The target is the NTP pyrophosphohydrolase MazG putative catalytic core domain-containing protein.

Target sequence: MENAEKMINDLRDLCYNEAFKKGWHTDHSGNLLDKNKGEMISLIHSEVSEALEGERKGLMDSHLPHRPMPEVEMADAIIRIMDYCGRWNYDIGGAIIEKLAYNAQRLDHTLEERMKQGGKKF

Starting nanobody, numbered sequentially along the chain: QVQLQESGGGLVQAGGSLRLSCAASGTIDSIFYMGWYRQAPGKEREFVATIYDDGTIKYADSVKGRFTISRDNAKNTVYLQMNSLKPEDTAVYYCAVRLSRNREGPYWGQGTQVTVSS

Folding the sequences together gives this model.
Amino acid sequence: MENAEKMINDLRDLCYNEAFKKGWHTDHSGNLLDKNKGEMISLIHSEVSEALEGERKGLMDSHLPHRPMPEVEMADAIIRIMDYCGRWNYDIGGAIIEKLAYNAQRLDHTLEERMKQGGKKF
Amino acid sequence: QVQLQESGGGLVQAGGSLRLSCAASGTIDSIFYMGWYRQAPGKEREFVATIYDDGTIKYADSVKGRFTISRDNAKNTVYLQMNSLKPEDTAVYYCAVRLSRNREGPYWGQGTQVTVSS
């Protein structure tokens, strides 16, 4: 789990730095652009919507034709999410690991409560 | 905290050469890019050249073929070899460093004056 947290944050930094290198985050003077968060989030949504289209139509990706379109569009969505988290300094690796641990505890507690209820019925 | 030490500026005649250096020190995990920007009096700061951690190099069109950027990773130092200098290259040259973590940078040096006389 600790390795996964670091790997996720390393991917965040990779995606952000690649976008930065392409000039997507700075003006001509080298100053960081104040990009619109809603617009960035909307572009993430658009990639997920393309993945849905790919599933509905059984399409392969037009640029990576050896991969299914949904696979590539989900990867595009993740790249945009990681770029967003890099730009706004979010600890997405930590958040994912913490949420998975929380969800695992809730599932175990729910199953334990159901087993108590089910055991009493027998 | 990153500190930048620039050197190598000065007065030179048109057609001459200068070599700028910028050493980065302090709390440095890894450097994503090192580069140079310049600002002439009354103008906005403009891009000159960058060198990235993967070896990618970018130049402004106005300096291509005349300027060469290089870096010594062991010393966290970037160099700008400026050949065939023109009066329009006269500016304060700023070193810029961005760490691989996006929380920090770019860091800017204090600048070094380059003056090219005709």

Every structure here is computed, and every verdict on binding is a prediction drawn from a modelled interface rather than a measurement.

What does Asn102Ser, in the binder's CDR3 loop, do to the starting design?

Result: Predicted binding is essentially unchanged. Neither version settles into a reliable position on the target, so there are no contacts to compare for these two small polar side chains. The starting design remains the reference, the best design so far and the one on which the next step builds.

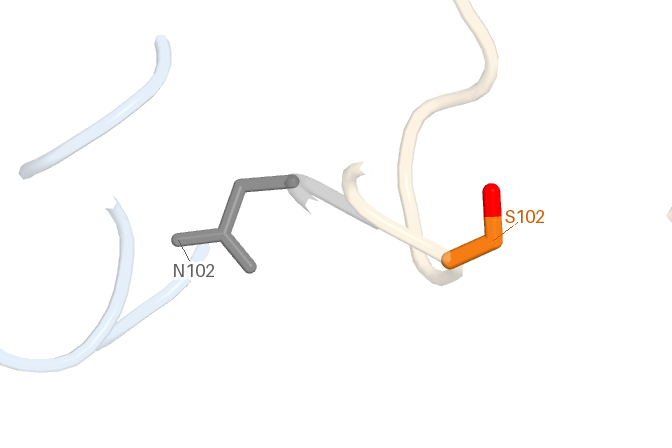
Asn102Ser, with the old binder laid onto the new pose and no target residue near enough to draw; close-ups show old side chains in gray, new ones in orange and target residues in blue. Throughout, dashed lines are the polar contacts of just the one model drawn; the discussion ignores those that don't recur across predictions.

How does the binder respond to Tyr52Glu in CDR2?

Result: The replacement is expected to hurt and is dropped. It trades a broad aromatic ring for a flexible, negatively charged side chain. With no dependable pose before or after, contacts cannot explain the decline.

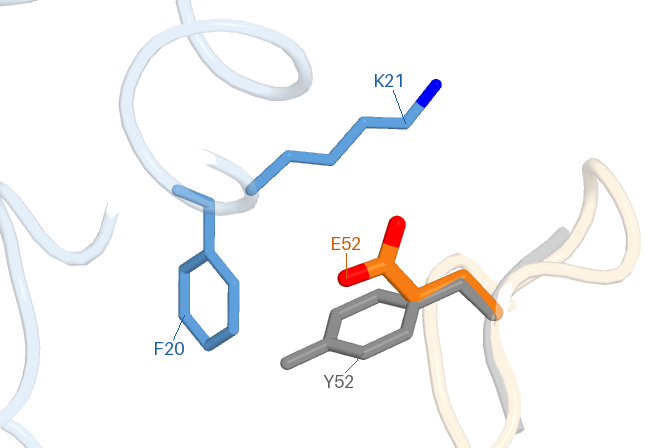
Tyr52Glu beside target Phe20 and Lys21, with the old binder laid onto the new pose.

What happens with Thr56Val/Pro106Ser, in CDR2 and CDR3 respectively?

Result: The pair is predicted to improve binding and becomes the reference. The binder now has a credible pose, yet neither Val56 nor Ser106 makes a consistent contact with the target. Valine replaces threonine's hydroxyl with a methyl group, and serine frees the backbone from proline's ring. The benefit may therefore come indirectly through loop shape, but it cannot be assigned to either replacement alone.

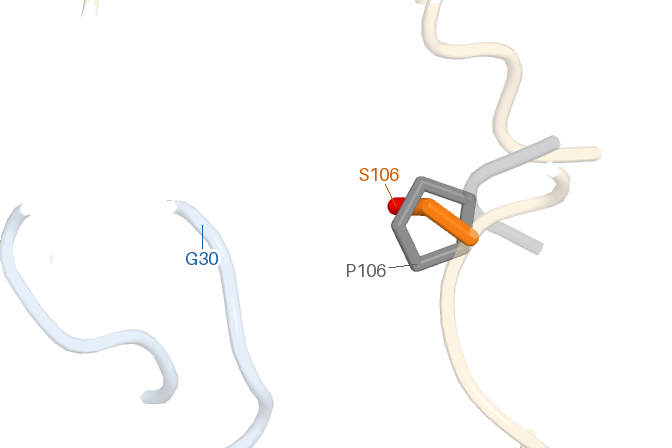
Pro106Ser, shown with target Gly30.

On this reference, what comes of Tyr52Glu/Lys58Arg, both in CDR2?

Result: This is a much poorer predicted binder, and the reference stays. Binder Tyr52 rests against target Lys21, while binder Lys58 hydrogen-bonds to that residue's backbone. The variant has no reliable pose. Glutamate might seem a natural partner for a lysine, but it gives up a ring that can lie along the lysine's hydrocarbon stem. Arginine keeps the charge at position 58 with a different shape, and its share of the loss is unknown.

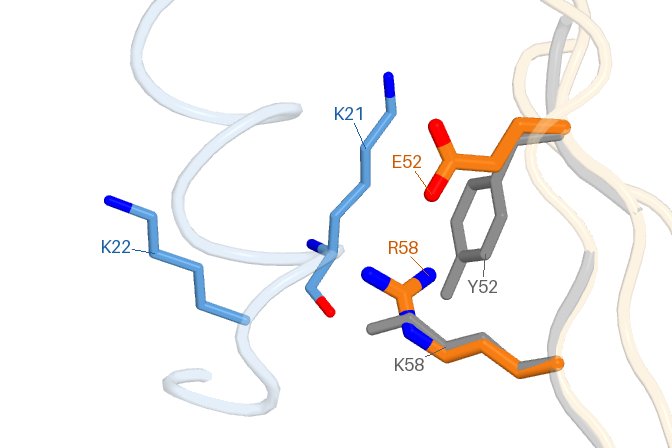
Tyr52Glu/Lys58Arg near target Lys21 and Lys22, with the variant laid onto the earlier design's pose.

Does the uncharged Tyr52Gln behave any differently?

Result: It too is predicted to weaken binding sharply and is rejected. The tyrosine's packing against target Lys21 gives way to an uncertain pose. Since glutamine is neutral, negative charge alone is unlikely to explain the trouble with glutamate. The missing ring is the more plausible common cause.

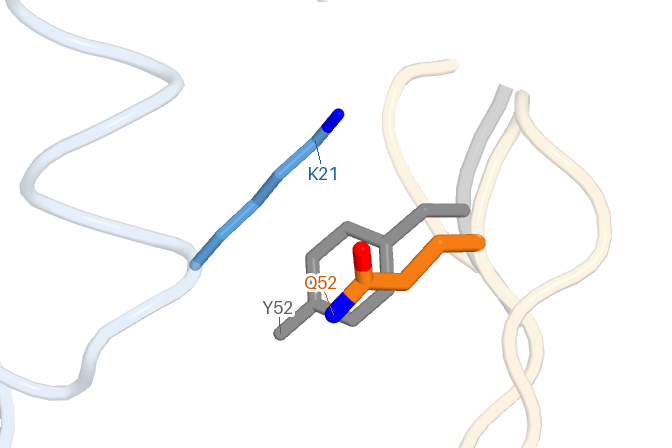
Tyr52Gln beside target Lys21.

What is the effect of Arg98Pro/Gly105Ser in CDR3?

Result: The combination is expected to hurt badly, so neither replacement is kept. Binder Arg98 hydrogen-bonds to target Tyr16 and lies against both Tyr16 and Phe20, whereas binder Gly105 only grazes target Leu32. The variant cannot be placed with confidence. Proline lacks arginine's reach and hydrogen-bonding groups, and serine disfavors some backbone shapes open to glycine, so either could contribute.

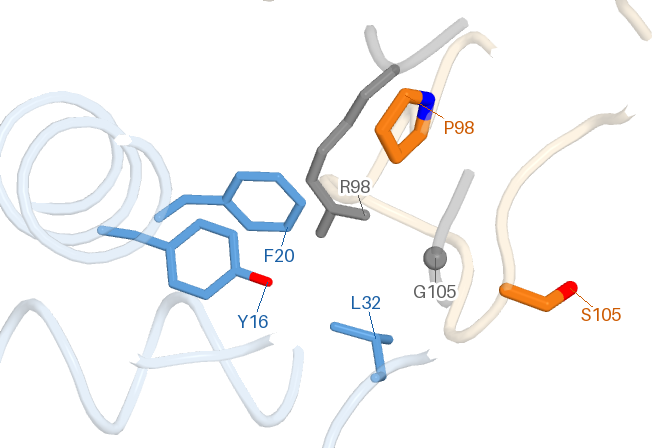
Arg98Pro/Gly105Ser with target Tyr16, Phe20 and Leu32.

How does Tyr52Gly/Ser100Pro, spanning CDR2 and CDR3, compare with the reference?

Result: It is predicted to impair binding and is set aside. Glycine removes the side chain that lies against target Lys21. Proline constrains the loop where binder Ser100 lightly touches target Asp13 and Asn17. No dependable pose remains. The decline fits a need for a ring at position 52, although the proline may also matter.

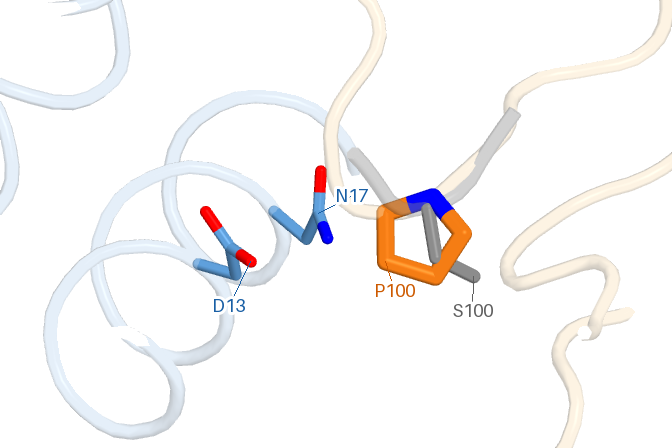
Ser100Pro near target Asp13 and Asn17.

What follows from combining CDR1 and CDR3 replacements in Phe32Asn/Arg98Pro?

Result: Predicted binding weakens greatly, and the reference stands. Binder Phe32 nestles against target Asn17, Phe20 and Lys21, a surface that the smaller, polar asparagine would probably cover less well. The arginine that reaches target Tyr16 and Phe20 is removed too, and the pose becomes unreliable. Both variants containing Pro98 fare badly, but neither tests it alone.

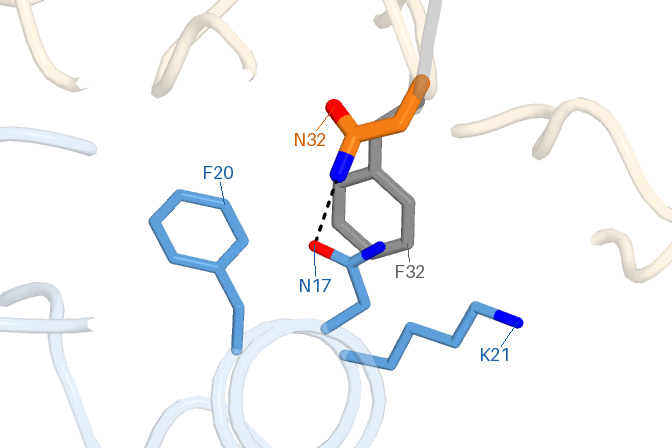
Phe32Asn with target Asn17, Phe20 and Lys21.

What about two larger side chains, Asp53Tyr/Ser100Met, in CDR2 and CDR3?

Result: The pair makes little difference to predicted binding and is not carried forward. Binder position 53 exchanges a faint contact with target Lys21 for one with Glu18. Position 100 goes from brushing target Asp13 and Asn17 to forming a backbone hydrogen bond with Asn17. Elsewhere, binder Arg98 switches its hydrogen bond from target Tyr16 to Asn17, and binder Phe32 loses its packing against target Phe20. The gains and losses may roughly cancel.

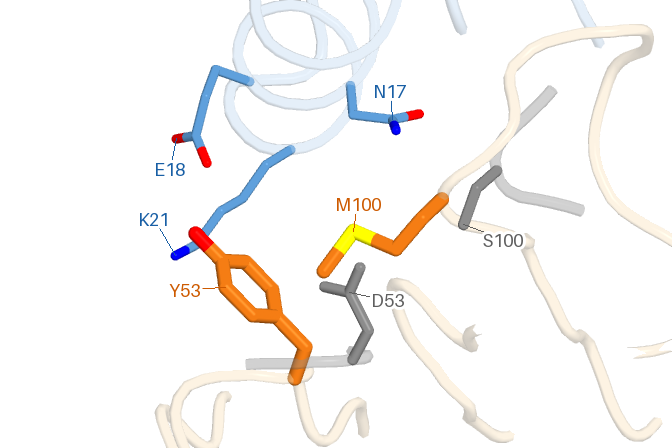
Asp53Tyr/Ser100Met with target Asn17, Glu18 and Lys21.

Where does Asp54Tyr, in CDR2, leave the design?

Result: It leaves a far poorer predicted binder, which is discarded. Binder Asp54 forms a salt bridge with target Lys21, while also sitting near the negative charge of target Glu18. Tyrosine removes both the attraction and the repulsion, and no convincing pose survives. The salt bridge seems worth more than the repulsion costs, though the ring's bulk could also be a problem.

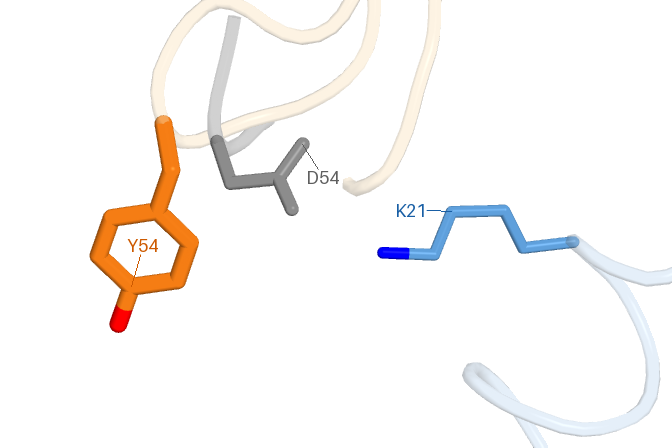
Asp54Tyr beside target Lys21.

How does Arg98Tyr in CDR3 fare?

Result: This replacement is predicted to strengthen binding and joins the reference. Tyrosine keeps the hydrogen bond to target Tyr16 and the packing against Phe20, although it no longer packs against Tyr16. An unfavorable approach between binder Arg101 and target Arg12 also disappears. A rigid ring with a polar tip may suit this aromatic patch better than a flexible, charged chain.

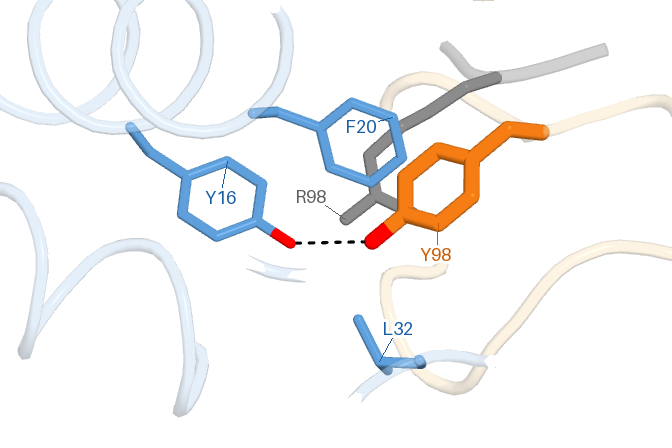
Arg98Tyr with target Tyr16, Phe20 and Leu32.

With Tyr98 in place, what does Asn102Ser do in CDR3?

Result: Once again, it is expected neither to help nor to hurt appreciably. Neither asparagine nor serine holds a lasting contact with the target, which suggests that this side chain contributes little to the interface. The reference keeps Asn102.

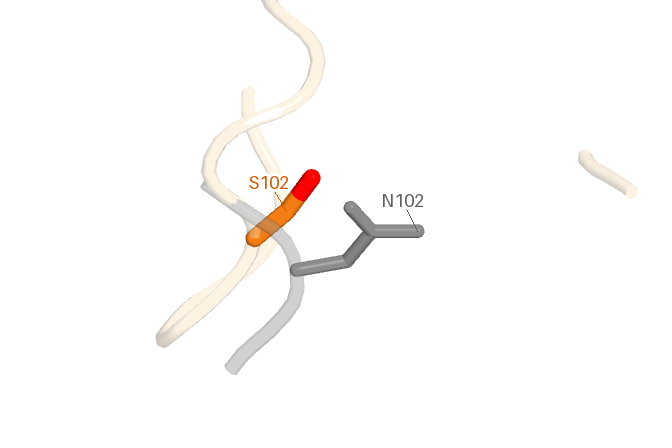
Asn102Ser, with no target residue close enough to be drawn.

What does Tyr33Met in CDR1 bring?

Result: The variant is a better predicted binder and becomes the reference. Locally, contact shrinks: binder Tyr33 packs against target Phe20, whereas methionine only skims it. Elsewhere, binder framework residue Phe47 gains a backbone-to-backbone hydrogen bond with target His28. Binder Arg103 also comes to rest against target Asn89 and is no longer close to the like charge of target Arg12. The slimmer, flexible side chain may let the whole nanobody settle more favorably.

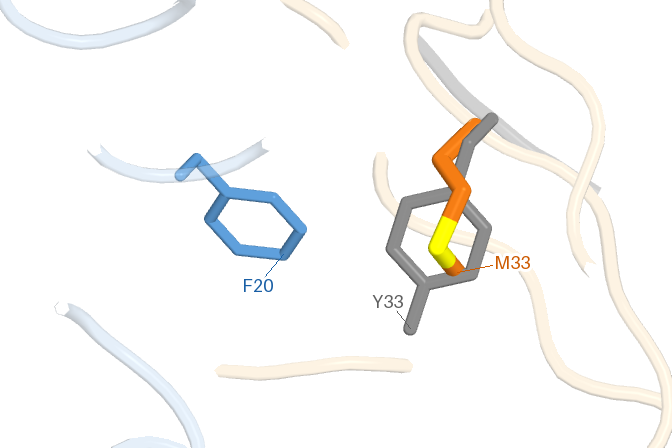
Tyr33Met beside target Phe20.

Back in CDR3, what is the outcome of Tyr98Ser?

Result: Serine is expected to hurt, so tyrosine stays. The hydrogen bond to target Tyr16 is lost, and packing against Phe20 dwindles to a light touch. The backbone bond between binder Phe47 and target His28 goes as well. Serine has a hydroxyl, but apparently lacks the length to deliver it to the same place.

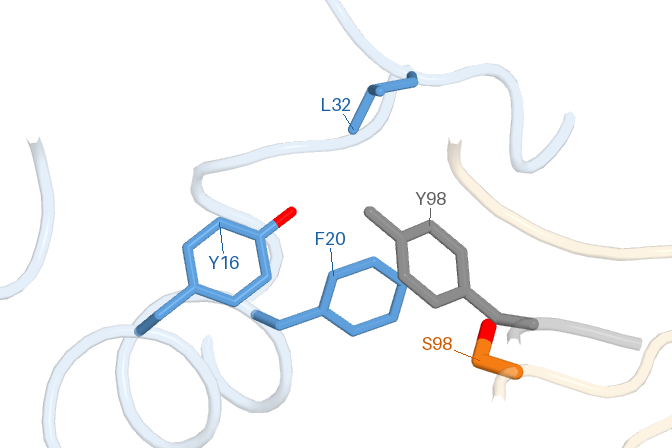
Tyr98Ser with target Tyr16, Phe20 and Leu32.

How do the more hydrophobic side chains of Tyr52Phe/Arg103Leu, in CDR2 and CDR3, perform?

Result: Together they are predicted to impair binding severely and are not kept. Binder Phe52 lies against target Phe20 and Lys21, as Tyr52 does in this reference. The larger change is at binder Arg103, which forms a salt bridge with target Asp13 and packs against Tyr16, Gly86 and Asn89. It also hydrogen-bonds to the backbone of target Gly86 and, through its own backbone, to Arg87. Leucine merely brushes target Leu32, Gly86, Arg87 and Asn89.

Other contacts rearrange: binder Arg101 takes up a salt bridge with target Asp13, and binder Tyr98 moves its hydrogen bond from target Tyr16 to the backbone of Gly30. Losing the arginine's network is the likelier cause of the decline, although neither replacement is tested separately.

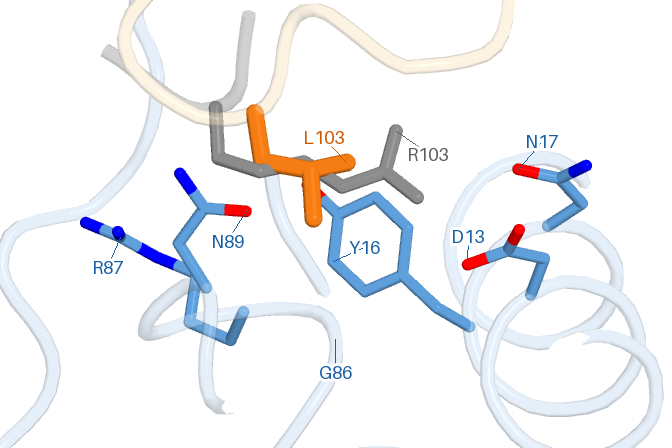
Arg103Leu with target Asp13, Tyr16, Asn17, Gly86, Arg87 and Asn89.

What does a different ring do in CDR3, with Tyr98His?

Result: Histidine is predicted to weaken binding, and the reference is retained. It still packs against target Phe20 but makes no hydrogen bond to Tyr16. The backbone bond from binder Phe47 to target His28 is lost, as is the one from binder Arg103 to target Arg87. A ring alone appears insufficient here, and tyrosine's longer reach probably matters.

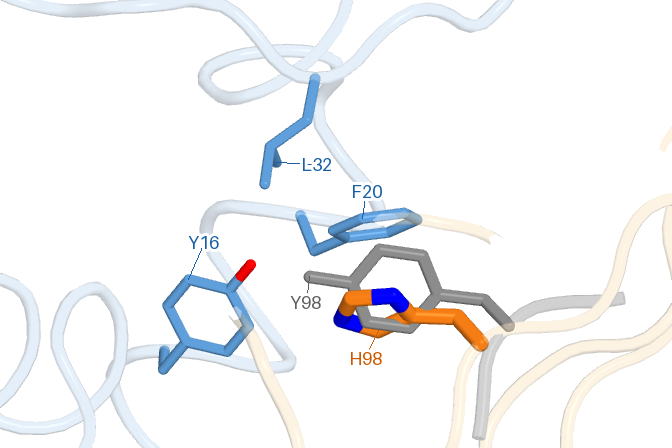
Tyr98His with target Tyr16, Phe20 and Leu32.

The best design overall carries Tyr33Met/Thr56Val/Arg98Tyr/Pro106Ser. It is a far better predicted binder than the start, with an interface modelled at moderate confidence.

Final sequence: QVQLQESGGGLVQAGGSLRLSCAASGTIDSIFMMGWYRQAPGKEREFVATIYDDGVIKYADSVKGRFTISRDNAKNTVYLQMNSLKPEDTAVYYCAVYLSRNREGSYWGQGTQVTVSS

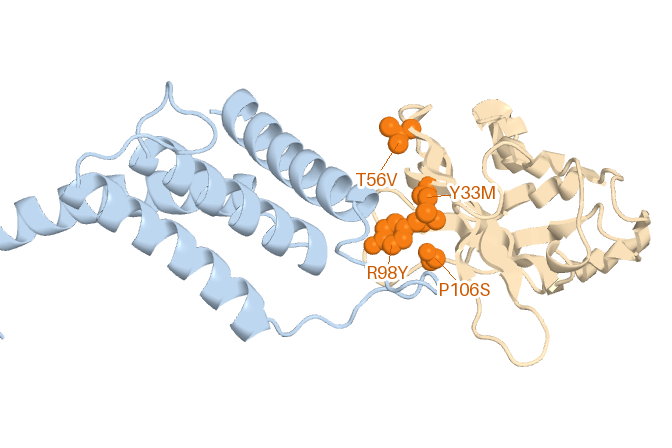
The whole final complex, with the target in pale blue, the binder in pale orange and the side chains that differ from the start as orange spheres.

Against this target, the predictions favor aromatic binder side chains around the helical patch formed by target Tyr16, Asn17, Phe20 and Lys21. Binder Phe32 and Tyr52 supply packing, while position 98 does best with tyrosine, which both meets target Phe20 and hydrogen-bonds to Tyr16. Position 33 is the exception, preferring methionine to tyrosine.

Charged binder residues complete the modelled site. Asp54 pairs with target Lys21, Lys58 bonds to that lysine's backbone, and Arg103 links target Asp13 with the region around Gly86. The binder's framework also takes part, with Tyr37, Arg45, Phe47 and Trp108 meeting the target loop from His28 to Asn31, although none of them is varied here. Like charges remain close between binder Asp54 and target Glu18, and between binder Arg101 and target Arg12.

The predictions favor keeping Val56 and Ser106 as a pair, and are indifferent between asparagine and serine at position 102. They argue against removing the ring at 52, putting tyrosine at 54, or shortening Tyr98 to serine or histidine. Pro98, Asn32 and Leu103 also look worth avoiding, though each is tested only alongside another replacement.